Mutations in a minibinder against Archaeoglobus fulgidus AF_1993

The binder covered an exposed strand edge, its adjoining loops and a short N-terminal helix on AF_1993, an uncharacterized protein from Archaeoglobus fulgidus.

Target sequence: NYYYEANYDKELVAYDEGVFNDRVHFTSELLGPGTYRIIAGGTGIVEDIEIIDRSGNVVAKHEDTTNLLYGSSNSFVVRVNYAPPNPGEEYEATIEIYRYVEK

Starting 93-residue minibinder: SKVRIVIKITADSTEEALRLLEEILRFALELARKLGIWIRYDIKIEDGRWEIEIFVEAEDPEVAEEFAKRLEQLAREIADQMGVKVEITIEVE

Predicted complex (target, then binder):
């Protein structure tokens, strides 16, 4: 989104990648208030991106996107659930989370 | 008390749509701070329009309703000033 790039600096706050053959999830550290870009990828299936509040409750679940622009006035955790494209098949999973900060 | 506010923005350009969206979000965050409530939001494109969904959780339902009313009023006022069309849906749970 070029508007956010023109008006905000983008800070990488989480990155991970790996090779798997079973269902796995990525769970972020507790992220502070702000606007974030969450990008889940790889060669496997990204089943959903879940937002978890500081009490451990899933407060949002996104099943139809791998590139999510999300924010909160409170702290939250991001969890991304991955699955192999076929049972037992080896796949790559990636996650990038950026925080937007005002220039 | 839970309130969901969806604002869909139709503008002549992506820049106009996002400028309105940023104004709305800036106001929403300041209002949430003043009212002592928490909000969360996501931003997406649906049916070719920019959209922000704002979720409010407040102990006092009157505060959540005040947030929604004031946010809707501001969004419509700014959209009218900019010549941008908005569609606003408010759901109370």
């Amino acid at each position: 989104n070029y508007y956010y790039e023109a008006n905000y600096d983008k800070e990488l706050v989480a990155y991970d990648e790996g090779v798997f053959n079973d269902r796995v999830h990525f769970t972020s550290e507790l992220l502070g208030p702000g606007t974030y870009r969450i990008i889940a990828g790889g060669t496997g299936i990204v089943e959903d991106i879940e937002i978890i509040d500081r009490s451990g409750n899933v407060v949002a679940k996104h099943e139809d996107t791998t590139n999510l622009l999300y924010g909160s006035s409170n702290s939250f955790v991001v969890r991304v659930n991955y699955a192999p494209p076929n049972p037992g098949e080896e796949y790559e999973a990636t996650i990038e989370i950026y925080r937007y900060v005002e220039k | 008390s839970k309130v969901r506010i969806v604002i869909k923005i139709t503008a002549d350009s992506t820049e106009e749509a996002l400028r309105l969206l940023e104004e709305i979000l800036r106001f929403a965050l300041e209002l949430a701070r003043k009212l002592g409530i928490w909000i969360r939001y996501d931003i997406k494109i649906e049916d070719g329009r920019w959209e922000i969904e704002i979720f409010v959780e407040a102990e006092d339902p009157e505060v959540a309703e005040e947030f929604a009313k004031r946010l809707e009023q501001l969004a419509r006022e700014i959209a009218d000033q900019m010549g941008v069309k908005v569609e606003i849906t408010i759901e109370v749970e």

Binder strand 2 paired with the target edge, the backbones of Ile39, Tyr41 and Ile43 hydrogen-bonding to those of target Ser73, Gly71 and Leu69. On binder helix 1, Leu18 and Glu22 lay against target Tyr3. All structures and outcomes were computed, and none was confirmed by experiment. Each variant was made from and compared with the template, the best design up to that point. Mutations always refer to the binder.

1. The call for p.Trp38Tyr was that predicted binding went up. On strand 2, tryptophan had rested against target Ser73 and Asn74, whereas tyrosine touched only Asn74. Binder Asp42 also gained a hydrogen bond to target His62. The smaller ring may have fitted this polar loop more easily. This variant became the template.

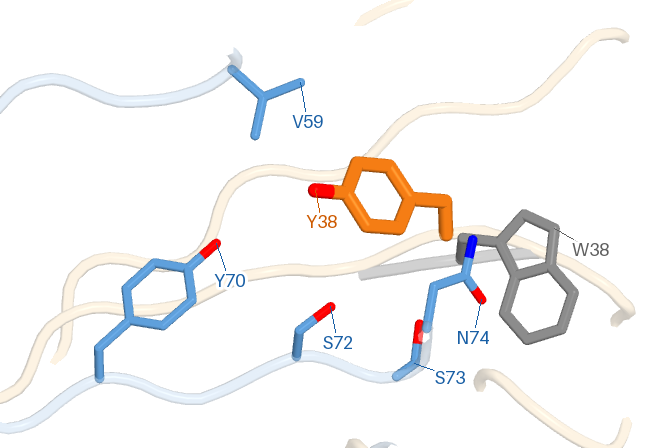
The p.Trp38Tyr site, with the old side chain in gray, the new one in orange and target residues, including Ser73 and Asn74, in blue. Throughout, dashed lines are the polar contacts of just the one model drawn; the text goes by what most predictions agree on, which may be fewer bonds.

2. Against the target, p.Leu25Thr + p.Tyr41Asp registered essentially no predicted change from the template. The binder nevertheless adopted a different pose. On helix 1, Leu25 had grazed target Thr35, while threonine hydrogen-bonded to target Arg37 and contacted Leu69 and Tyr100. On strand 2, position 41 exchanged its bonds to target Thr35 and Gly71 for a salt bridge with Arg37 and hydrogen bonds to the Leu69 backbone. The new polar contacts may have offset those lost. The template was kept.

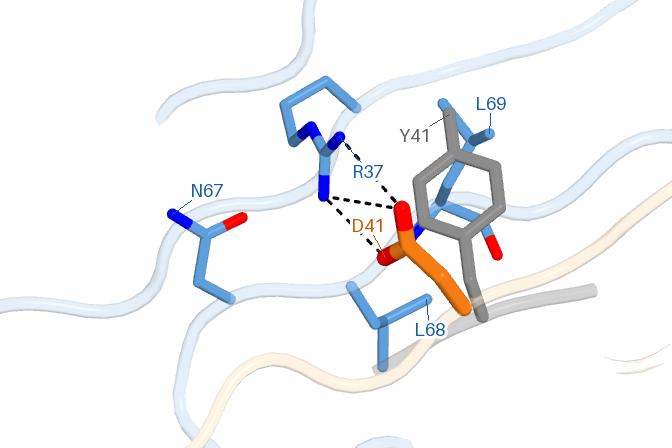
The p.Tyr41Asp site near target Arg37 and Leu69, with the old binder laid onto the new pose.

3. According to the model, p.Leu18Arg likely had little effect on binding. Leucine on helix 1 had contacted target Tyr3 and Tyr4, and arginine reached Ala6 and Asn7 instead. Binder Thr14 picked up target Tyr4 and binder Ile45 met target Leu69, possibly compensating for the lost hydrophobic contact. Leu18 was retained.

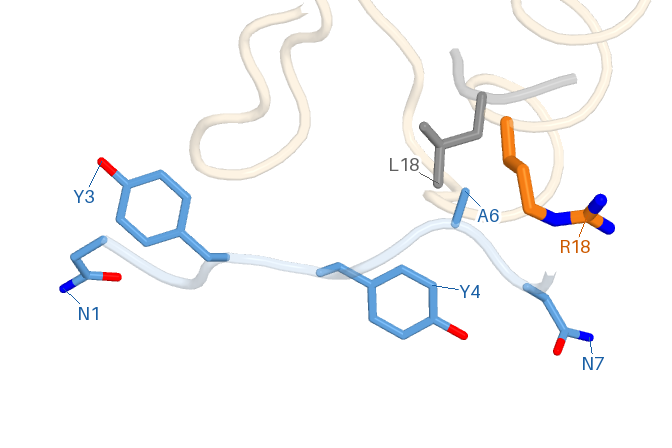
The p.Leu18Arg site with target Tyr3, Tyr4, Ala6 and Asn7.

4. For p.Thr14Ala + p.Glu15Phe, predicted binding went down. On helix 1, Ala14 touched target Tyr3, where threonine had made no lasting contact. Phe15 gave up the contact of glutamate with Tyr3 and only brushed target Asn7, and binder Leu18 also shifted from Tyr3 to Asn7. Poorer coverage of Tyr3 or an exposed phenyl ring could have been responsible, but the mutations were not separated. Neither was carried forward.

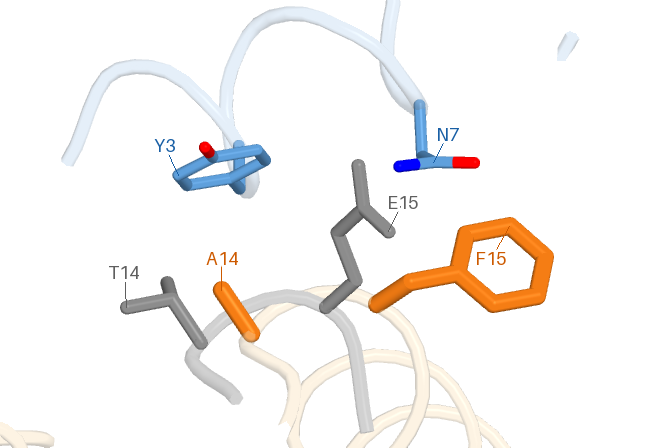
The p.Thr14Ala + p.Glu15Phe sites with target Tyr3 and Asn7.

5. The modelled result for p.Leu18Phe was about level with the template. Phenylalanine kept the contacts of leucine with target Tyr3 and Tyr4 and extended to Asn7 and Tyr8, while binder Asp42 lost its hydrogen bond to target His62. Broader coverage of the target helix thus brought no net benefit, and the template stood.

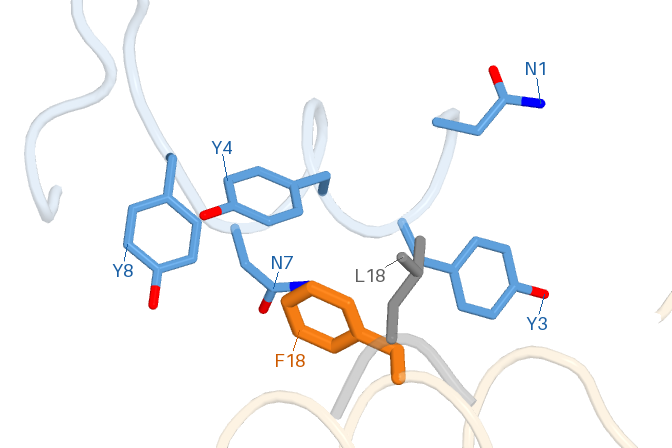
The p.Leu18Phe site with target Tyr3, Tyr4, Asn7 and Tyr8.

6. The model indicated that p.Thr14Pro + p.Tyr38Phe likely left binding unchanged. Proline added a contact with target Tyr3, and phenylalanine lay against target Asn74 as tyrosine had. The backbone of binder Ile39 lost a hydrogen bond to target Ser72. The Tyr38 hydroxyl appeared dispensable, although opposing effects of the two mutations could not be excluded. Neither was adopted.

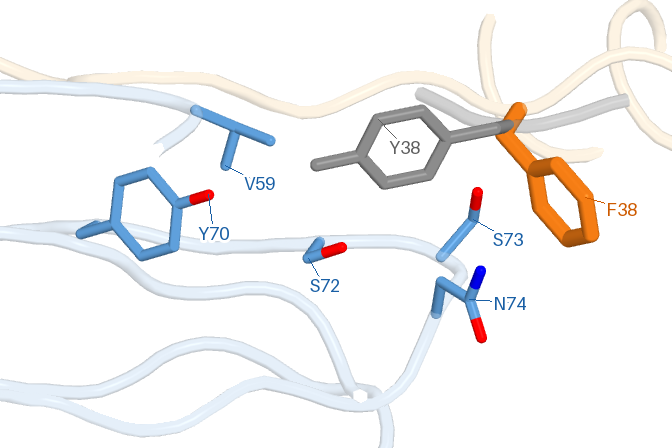
The p.Tyr38Phe site with target Ser72, Ser73 and Asn74.

7. The call for p.Trp50Thr was a rise in predicted binding. In the template, this strand 3 tryptophan had leaned on target Tyr4, whereas threonine made no persistent target contact. The contacts did not explain the gain, though the general preference of threonine for strands may have contributed. The variant became the template, now carrying Tyr38 and Thr50.

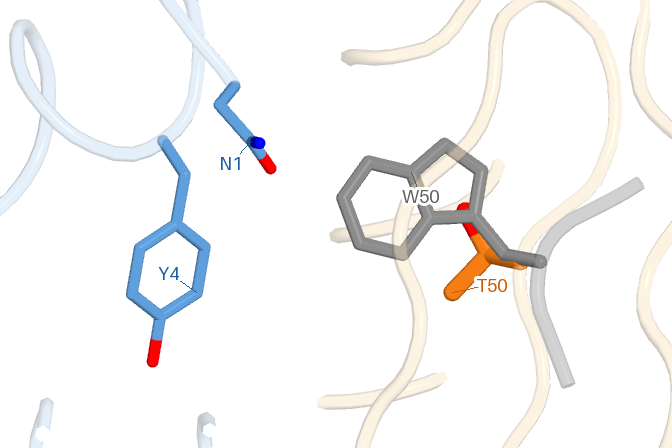
The p.Trp50Thr site with target Asn1 and Tyr4.

8. Against the target, p.Asp42Gln registered a predicted regression from the template. Glutamine on strand 2 preserved the hydrogen bond of aspartate to target His62 and also packed against that residue. On helix 1, however, binder Glu15 lost target Tyr3, and binder Glu22 lost both its hydrogen bond and its packing with target Tyr8. These distant losses may have outweighed the local gain. The mutation was dropped.

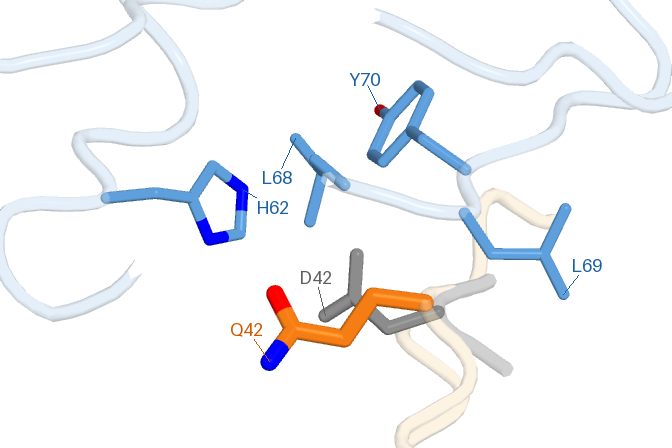
The p.Asp42Gln site with target His62, Leu68 and Tyr70.

9. By the model's account, p.Tyr38His likely made no difference to binding. Histidine maintained the contact with target Asn74 and hydrogen-bonded to the backbone and side chain of target Ser73. Losses elsewhere, including that between binder Arg40 and target Tyr70, may have cancelled any benefit, and exposed hydrogen bonds often add little because water competes for them. Tyr38 stayed.

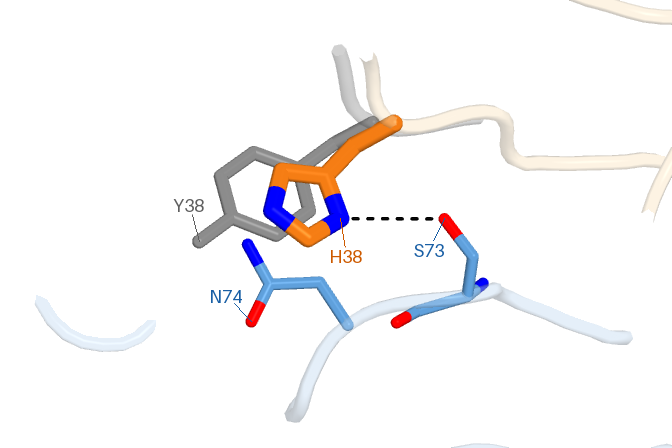
The p.Tyr38His site with target Ser73 and Asn74.

10. For p.Leu29Val, predicted binding fell. Leucine on helix 1 had reached target Ser73, but the shorter valine had no stable partner on the target. Lost reach was a plausible cause, as was the lower helix propensity of a beta-branched residue. The template kept Leu29.

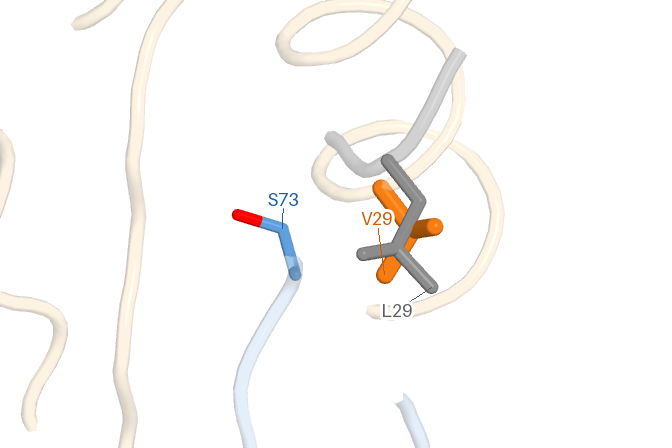
The p.Leu29Val site with target Ser73.

11. The modelled result for p.Asp42Arg was an improvement on the template. In place of the hydrogen bond to target His62, arginine lay along His62 and Leu68 and formed a salt bridge with target Asp64. Binder Arg40 switched its hydrogen bond from the backbone of target Val59 to target Tyr70. Since neutral glutamine had fared worse than aspartate, the gain probably reflected length and positive charge more than removal of the acid. Arg42 joined the template.

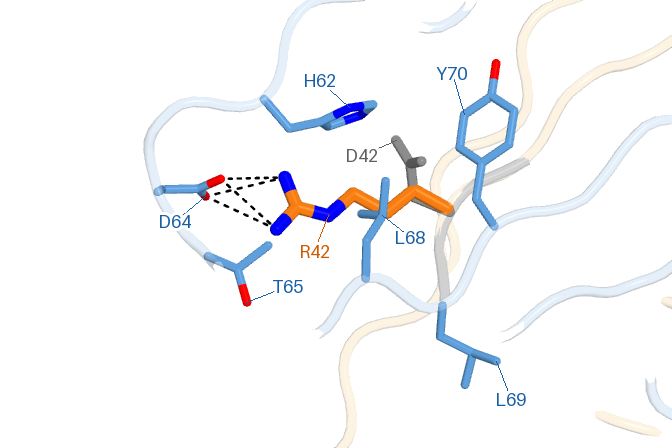
The p.Asp42Arg site with target His62, Asp64 and Leu68.

12. According to the model, p.Arg40Ile + p.Arg42Thr likely diminished binding by a wide margin. Ile40 still contacted target Val59 and Tyr70 and added Ser72, but its side chain could not hydrogen-bond to Tyr70. Thr42 touched only target His62, losing Leu68 and the Asp64 salt bridge. These shorter, uncharged side chains apparently could not replace the strand 2 arginines, although the share of each was unresolved. Both mutations were discarded.

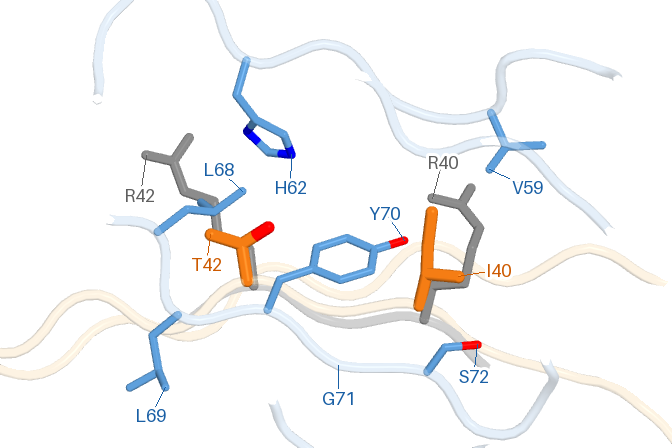
The p.Arg40Ile + p.Arg42Thr sites with target Val59, His62, Leu68 and Tyr70.

13. The call for p.Leu18Trp + p.Tyr41Ser was a steep drop in predicted binding. Leu18 had contacted target Tyr3, while Tyr41 had hydrogen-bonded to target Thr35 and covered Thr35, Gly71 and Ser72. The variant could not be placed reliably, so its contacts were unknown. Serine may have left a gap over the glycine, or tryptophan may have crowded the target helix. The template was unchanged.

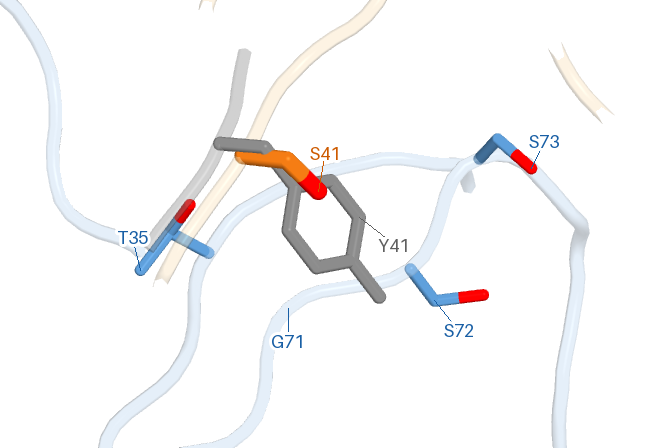
The p.Tyr41Ser site near target Thr35, Gly71 and Ser72, with the old binder laid onto the new pose.

14. Against the target, p.Arg19Ile registered no appreciable predicted change from the template. Arginine on helix 1 had only skimmed target Tyr3, and isoleucine made no consistent contact, suggesting a peripheral position. Binder Thr14 and Glu15 gained interactions with Tyr3 without evident benefit. The mutation was not kept.

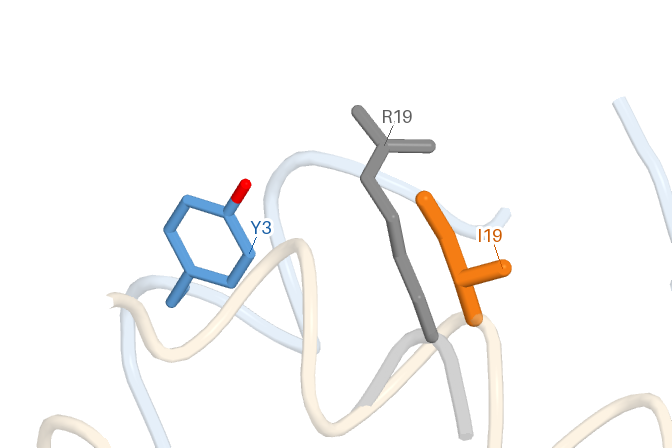
The p.Arg19Ile site with target Tyr3.

The best design overall was variant 11, carrying p.Trp38Tyr + p.Asp42Arg + p.Trp50Thr. It ranked far above the starting design, and its interface was predicted with confidence.

Final sequence: SKVRIVIKITADSTEEALRLLEEILRFALELARKLGIYIRYRIKIEDGRTEIEIFVEAEDPEVAEEFAKRLEQLAREIADQMGVKVEITIEVE

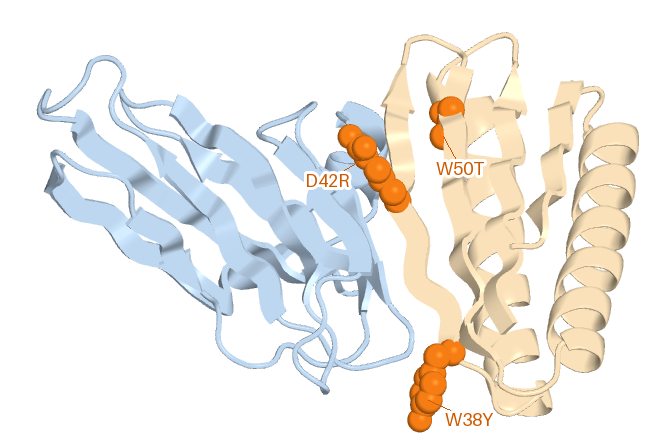
The final complex, with the target in pale blue, the binder in pale orange and side chains that differ from the start as orange spheres.

The predictions favored a binder whose strand 2 paired with the target edge through the backbones of Ile39, Tyr41 and Ile43. Along that strand they favored a long, positive side chain at 42 to reach target Asp64, and a ring smaller than tryptophan at 38. Binder Arg40, against target Tyr70, and Tyr41, over target Thr35 and Gly71, appeared worth keeping in this pose, although neither was mutated alone. On helix 1, Glu15, Leu18 and Glu22 covered target Tyr3, with position 18 also accepting phenylalanine or arginine, and position 29 did better with the reach of leucine. On strand 3, threonine was preferred to tryptophan at 50. The predictions argued against valine at 29, glutamine at 42, and the pairs Ala14 with Phe15, Ile40 with Thr42, and Trp18 with Ser41.